# Nanobody design against a DUF2190 domain-containing protein

The target was a DUF2190 domain-containing protein from Actinomycetes.

Target sequence: MSNPTFSLGELTRKAGKPVEKFRLVKETEGKIEHAGAEDFPFGVITEAAAPQTGPEDNVLAHGLPEIVRVGTTQRVVNIATDDVITAGAVVYAAADGKVSDQGSIKVGIADRAVKNGLVRVHLFHPSIFAPTAGSPAPTPAEN

Starting nanobody, numbered sequentially along the chain: DVQLVESGGGLVQPGGSLRLSCAASESLDSIDLIAWYRQGPGEQRELVAVITNKGYTVYADSVKGRFTISRDNAKNMVYLLMSNLRPEDTAVYYCNRGYDSPWGQGTQVTVSS

Co-folded model of the target and the binder:
Amino acid sequence: MSNPTFSLGELTRKAGKPVEKFRLVKETEGKIEHAGAEDFPFGVITEAAAPQTGPEDNVLAHGLPEIVRVGTTQRVVNIATDDVITAGAVVYAAADGKVSDQGSIKVGIADRAVKNGLVRVHLFHPSIFAPTAGSPAPTPAEN
Amino acid sequence: DVQLVESGGGLVQPGGSLRLSCAASESLDSIDLIAWYRQGPGEQRELVAVITNKGYTVYADSVKGRFTISRDNAKNMVYLLMSNLRPEDTAVYYCNRGYDSPWGQGTQVTVSS
């Protein structure tokens, strides 16, 4: 599943807390953690990560890398959910980087119904569902 | 990158109708979703409508029941049919596949008597 969106909009970040794959994340002081229901997500992760908190901490100590790739652009991705979500439903941010069919922060549209605690989501950049922030001015029509 | 070009804007009286077009440079099947946005004078750009590659649609509350987004895969076109237009619909309309994609020049819609 190396999809066409894999090379676009991926950034690397250190985990600020333990994070699980298939979760939405937010960025706090340059590091990531699971996004909550009231957060505009920074992006989504497909690999787990955890911080190194002392000089002896490393991948061998906790079995996880500290740095993870974060998908920040439009993509089709599985995201964890505790809810029943039907295809075509608007998908919202929820606790612990999960998603729900109810909420305040829209993050995408379900492509398929929930299967095995995961929903396949057309995840869009959070700005598509909220007032635009930081978008460039319209392309000039000047000559 | 996929290029999206807006067209079909113009001047229309309140209560009128207009169909905007979004021409894609590549097959729509390779594009997961396309959205229409609009930006009024002095305002931030806002979402109007979304259509996915499976045809699921989402609309802003302000346009539900008046606007219809559709797609024609054979022509690589996405359309926004706007009905019962109001002065507050006056804006430059853009189609885009996401925040990270470059914005086009847009197409101006002006609703005034």
């Amino acid at each position: 599943m190396s999809n066409p969106t894999f090379s676009l909009g991926e950034l690397t970040r250190k985990a600020g807390k333990p994070v699980e794959k298939f979760r939405l994340v937010k960025e706090t002081e340059g590091k990531i953690e699971h996004a909550g229901a009231e957060d505009f997500p920074f992006g989504v992760i497909t690999e787990a990560a955890a911080p190194q908190t002392g000089p002896e901490d490393n991948v061998l100590a906790h079995g996880l890398p500290e740095i993870v790739r974060v998908g920040t652009t439009q993509r089709v991705v599985n995201i964890a959910t505790d809810d029943v979500i039907t295809a075509g439903a608007v998908v919202y941010a929820a606790a612990d980087g999960k998603v729900s069919d109810q909420g305040s922060i829209k993050v995408g549209i379900a492509d398929r119904a929930v299967k095995n605690g995961l929903v396949r989501v057309h995840l869009f950049h959070p700005s598509i569902f909220a007032p635009t922030a930081g978008s460039p001015a319209p392309t000039p029509a000047e000559n | 990158d996929v290029q999206l070009v807006e067209s079909g804007g113009g001047l229309v009286q309140p209560g009128g109708s207009l169909r905007l077009s979004c021409a894609a440079s590549e097959s729509l099947d390779s594009i997961d979703l396309i959205a229409w946005y609009r930006q009024g004078p002095g305002e931030q750009r806002e979402l109007v409508a979304v259509i996915t590659n499976k045809g699921y649609t989402v609309y802003a509350d302000s346009v539900k029941g008046r606007f219809t987004i559709s797609r024609d895969n054979a022509k690589n076109m996405v359309y926004l049919l706007m009905s019962n237009l109001r002065p507050e619909d006056t804006a430059v309309y853009y189609c885009n596949r996401g925040y990270d994609s470059p914005w086009g020049q847009g197409t101006q819609v002006t609703v005034s008597s």

All structures and effects on binding described here were predicted by a model, and none was measured in the laboratory.

## CDR1 and CDR2 near target V76, I109 and D111

The first variant combined D32K in CDR1 with T52K in CDR2 and ranked worse than the starting design, which remained the parent sequence. Binder D32 had rested against target V76, and T52 against target I109 and H122. The variant could not be placed reliably. A long, charged lysine may fit poorly beside I109, but the two edits were not separated.

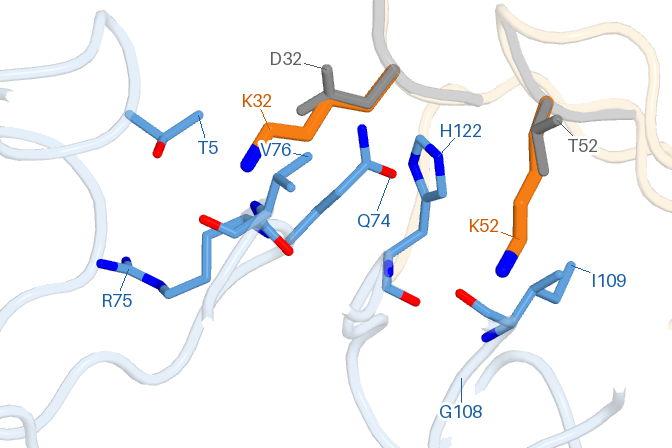
D32K and T52K overlaid on the earlier pose near target V76, I109 and H122, with old side chains gray, new ones orange and target residues blue. Only one of the repeated predictions is pictured each time, with dashes for its possible hydrogen bonds; the text goes by what most predictions agree on, which may be fewer bonds.

With D32E alone, predicted affinity was lower. Glutamate kept the charge beside target V76 and added only one methylene group, yet the pose became uncertain. This suggested that side-chain length mattered here.

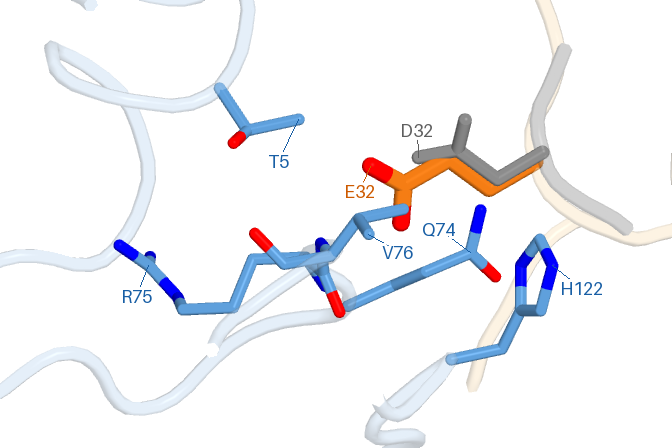
D32E overlaid on the earlier pose beside target Q74, R75 and V76.

K54Y in CDR2, together with R97M in CDR3, was disfavored by the calculation. Binder K54 had formed a salt bridge with target D111 and a hydrogen bond to its backbone, whereas R97 only grazed target Q74. No dependable pose emerged. Tyrosine cannot replace a salt bridge, which is a plausible cause, although R97M may have contributed.

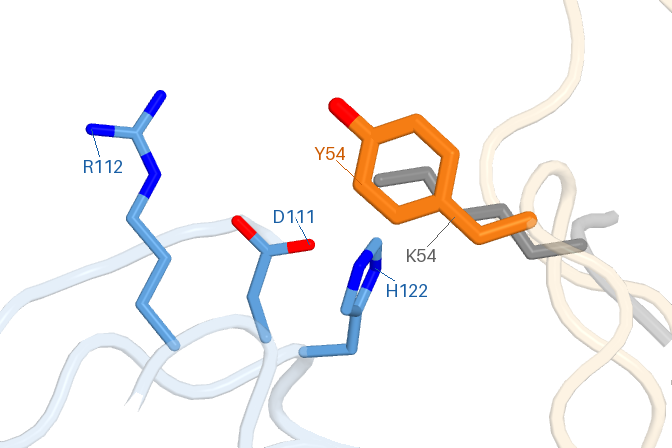
K54Y beside target D111, R112 and H122.

## CDR3 and its neighbors near target Q74, F124 and H125

The pair I34L in CDR1 and G98D in CDR3 ranked worse. Binder I34 had made no consistent contact with the target, and G98 had only brushed target Q74. The variant's placement was uncertain, and these sparse contacts did not explain the result.

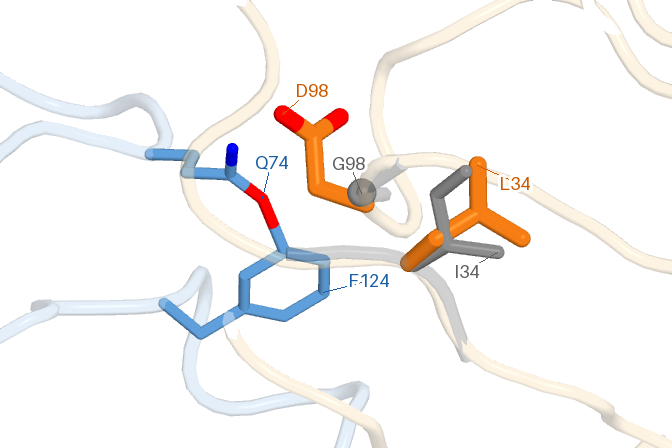
I34L and G98D overlaid on the earlier pose near target Q74 and F124.

V50P in CDR2 and Y99V in CDR3 made the modelled interaction far stronger, and this variant became the parent sequence. The pose shifted: where V50 had touched target I109, P50 lay against target F124. Y99 had lacked a steady partner, but V99 met target H125 and I128. Compact nonpolar side chains appeared to suit these ring and aliphatic surfaces, though neither edit could be credited alone.

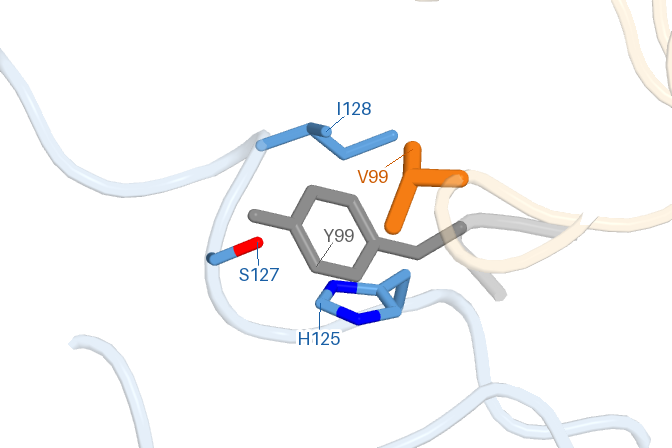
Y99V near target H125, S127 and I128, with the old binder overlaid on the new pose.

On this parent sequence, G98D alone gave a far lower predicted affinity. The glycine had been at the edge of contact with target Q74, and the aspartate variant had no reliable pose. In this setting, CDR3 may have needed glycine's small size or backbone freedom.

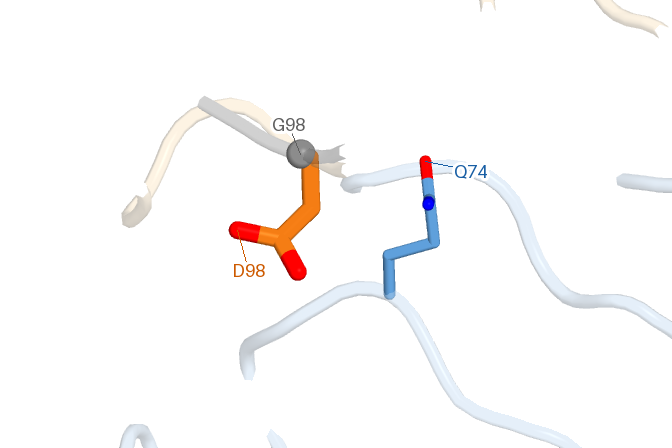
G98D overlaid on the earlier pose beside target Q74.

## Binder positions 58 and 98, facing target I109 and Q74

Combining V58Y in CDR2 with G98L ranked far worse. Binder V58 had nestled among target V90, K106, I109 and F124, while G98 skimmed target Q74. The model could not settle on a pose. Both edits added bulk, so crowding at either site was possible.

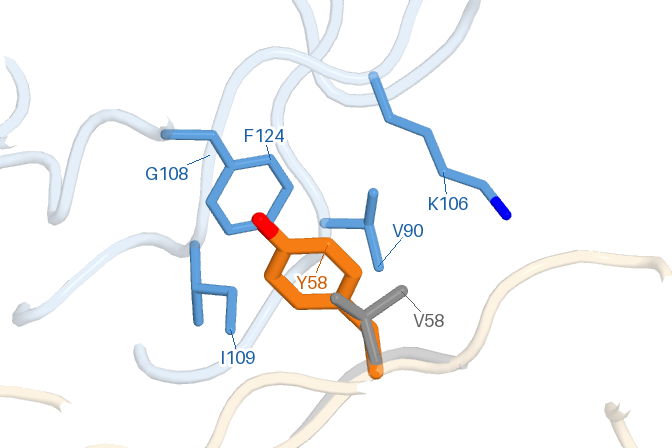
V58Y overlaid on the earlier pose among target V90, K106, I109 and F124.

V58A was favored by the calculation and was carried into the parent sequence. The pose shifted, and alanine kept the contact with target I109 while giving up V90, K106 and F124. The smaller side chain may have let the rest of the binder seat better, so a residue's own contacts can be a poor guide to its value.

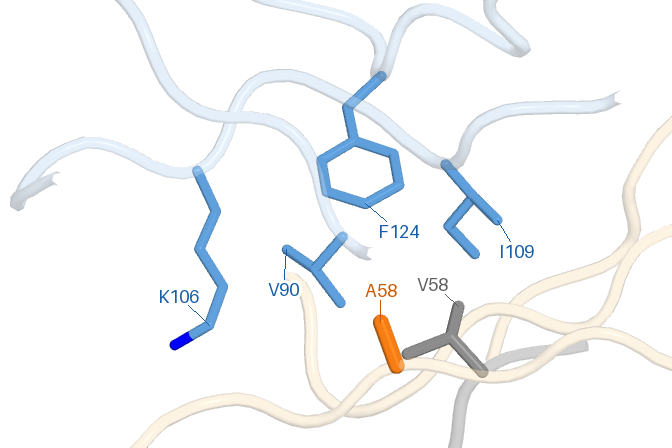
V58A with target V90, K106, I109 and F124.

With G98H, the modelled interaction became far weaker. Glycine's glancing contact with target Q74 gave way to an uncertain pose. As with aspartate, the loop in its current form seemed to accommodate a side chain poorly.

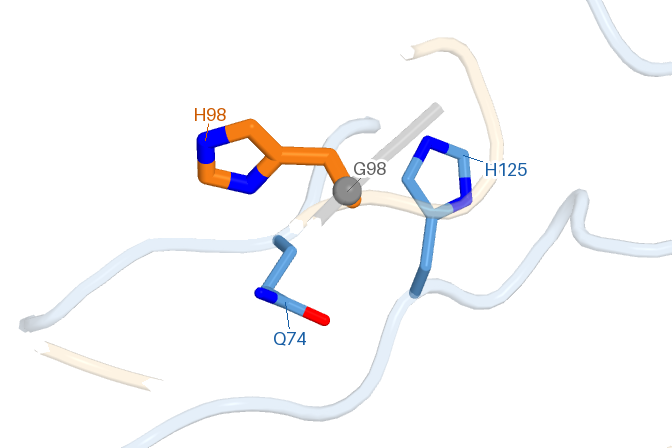
G98H overlaid on the earlier pose near target Q74 and H125.

## CDR1 and CDR2 across the target's nonpolar surface

L33F in CDR1, paired with the reversion A58V, ranked far worse. Binder L33 had touched target Q74 and F124, and F33 kept both and added H122. V58 reached target V90 and F124 as well as I109. However, the pose shifted and binder T52 lost its contact with target I109. The larger side chains may have gained local contacts at the expense of the overall fit.

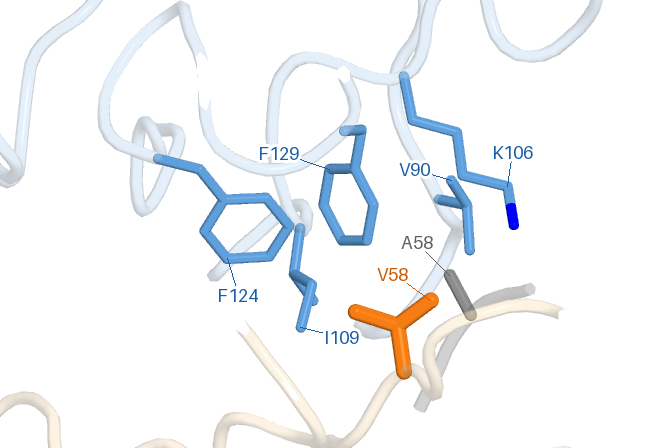
A58V among target V90, K106, I109, F124 and F129.

D32K together with Y56F in CDR2 was expected to hurt binding. In a shifted pose, binder position 32 exchanged its contact with target V76 for a place near target R120, bringing two positive charges together. F56 retained the tyrosine's contacts with target A87, G88 and I109. Repulsion was therefore the likelier explanation, although a cost from losing the hydroxyl could not be excluded.

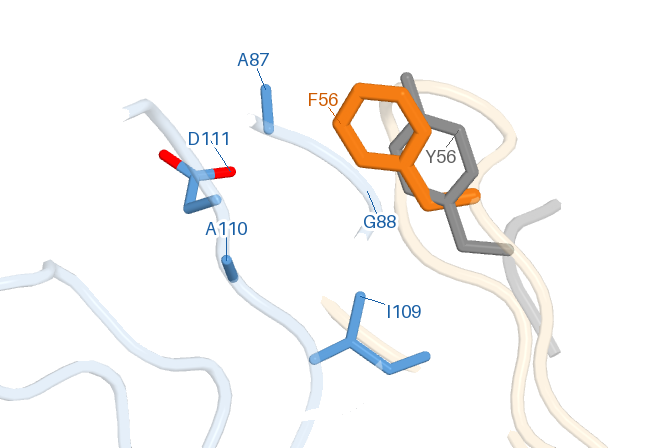
Y56F beside target A87, G88 and I109.

Y56V lowered predicted affinity sharply. The tyrosine had lain across target A87, G88 and I109, and with valine no trustworthy pose was found. Alanine and glycine leave the target backbone accessible to a flat ring, and a short, branched side chain probably could not cover that surface.

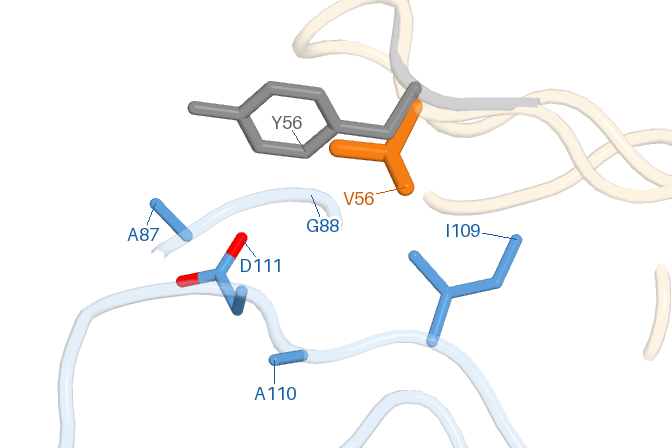
Y56V overlaid on the earlier pose near target A87, G88 and I109.

The calculation disfavored A58M. Alanine had touched target I109, but methionine met target Q74, R75, H122 and F124 in a different binding pose. The long side chain probably did not fit the original site, in keeping with the other variants that had more bulk here.

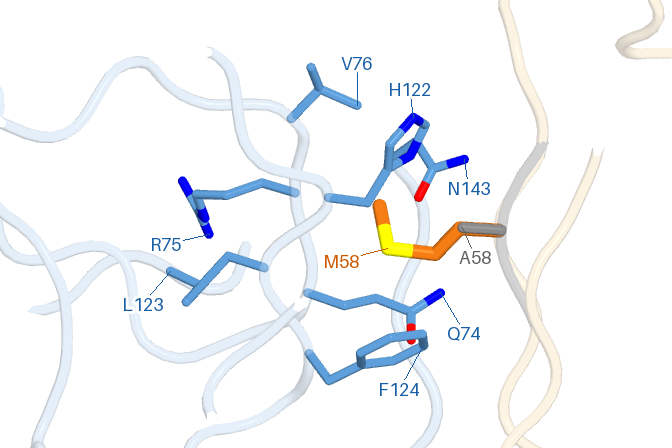
A58M near target Q74, R75, H122 and F124, with the old binder overlaid on the new pose.

## CDR3 and CDR1 around target Q74 and H125

V99N ranked far worse. In the parent sequence, V99 leaned on target H125, whereas the asparagine variant could not be positioned with confidence. The two side chains are similar in size, so the loss likely reflected valine's nonpolar character or its branched shape.

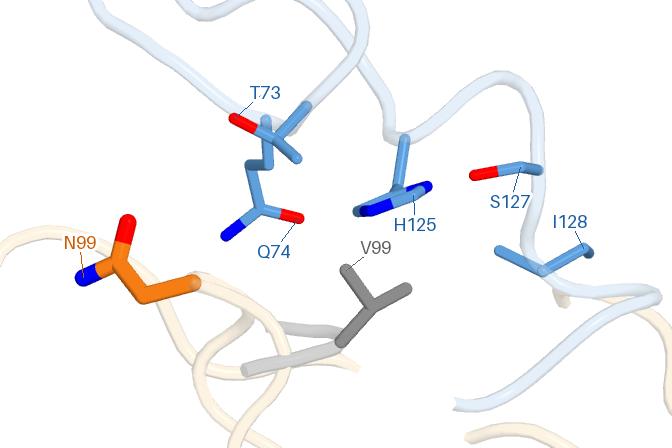
V99N overlaid on the earlier pose near target H125, S127 and I128.

L33N was expected to hurt binding greatly. Leucine had sat against target Q74 and F124, and its replacement left the pose unresolved. A shorter, polar amide was presumably a poor partner for the phenylalanine ring.

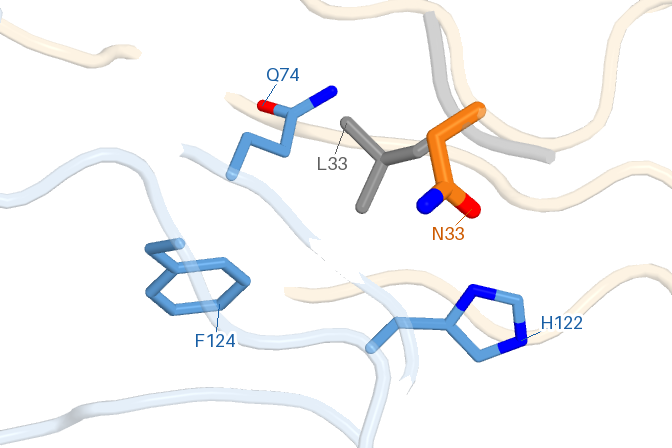
L33N overlaid on the earlier pose near target Q74, H122 and F124.

R97I with G98D in CDR3 gave a far higher predicted affinity, and both edits were kept. The pose shifted, I97 preserved the backbone hydrogen bond that R97 had made to target Q74, and D98 pressed against Q74 where glycine had hardly reached it. G98D alone had been strongly disfavored, so its effect depended on context. Replacing the neighboring arginine may have let the loop accommodate aspartate. However, R97I was never tried alone, and the parent sequence had also gained V58A since that earlier variant.

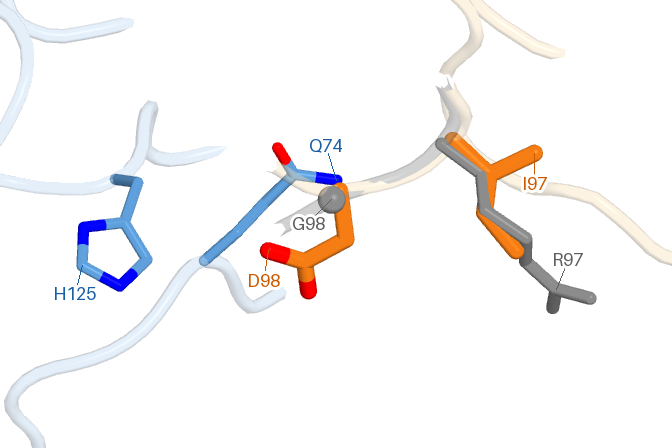
R97I and G98D near target Q74 and H125, with the old binder overlaid on the new pose.

## The whole interface

The best design overall carried V50P, V58A, R97I, G98D and Y99V. It ranked far better than the starting nanobody, and its interface was predicted with confidence.

Final sequence: DVQLVESGGGLVQPGGSLRLSCAASESLDSIDLIAWYRQGPGEQRELVAPITNKGYTAYADSVKGRFTISRDNAKNMVYLLMSNLRPEDTAVYYCNIDVDSPWGQGTQVTVSS

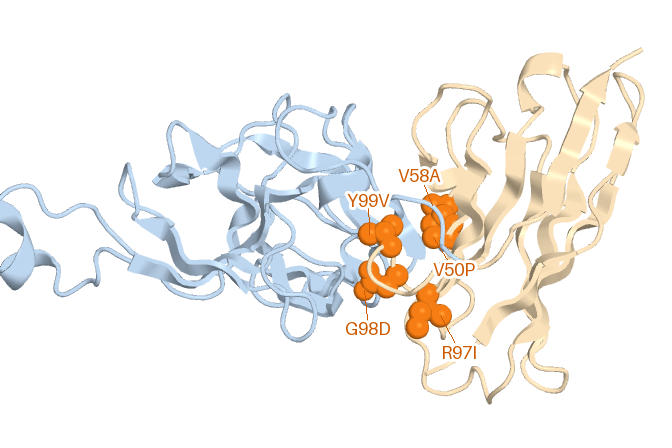
The final complex, with the target pale blue, the binder pale orange and side chains that differ from the start shown as orange spheres.

The predictions favored a binder that covered target I109, F124 and I128 with mostly nonpolar side chains of modest size. Binder L33, L47 and P50 shared target F124, while P50, T52 and A58 shared target I109, and V99 lay against target H125 and I128. Among the residues tried, the best designs had leucine at 33, alanine at 58 and valine at 99, with an aromatic ring at 56 over target A87 and G88.

Polar contacts completed the modelled interface. Binder K54 and framework D61 formed salt bridges with target D111 and K106, respectively. Binder Y59 made a backbone hydrogen bond to target K106, and D100 made a hydrogen bond to target H125. Positions 47, 59, 61 and 100 were never edited, so their importance was inferred from the structure alone. At target Q74, binder I97 and D98 were favored as a pair and are best carried forward together, as are P50 and V99 at their sites.

The calculation disfavored extra bulk at binder position 58, asparagine at 33 or 99, valine at 56, and longer charged residues in place of D32. Variants that removed K54 or put lysine at 52 also ranked worse, though each carried a second edit. Every replacement of G98 tried while R97 remained was disfavored.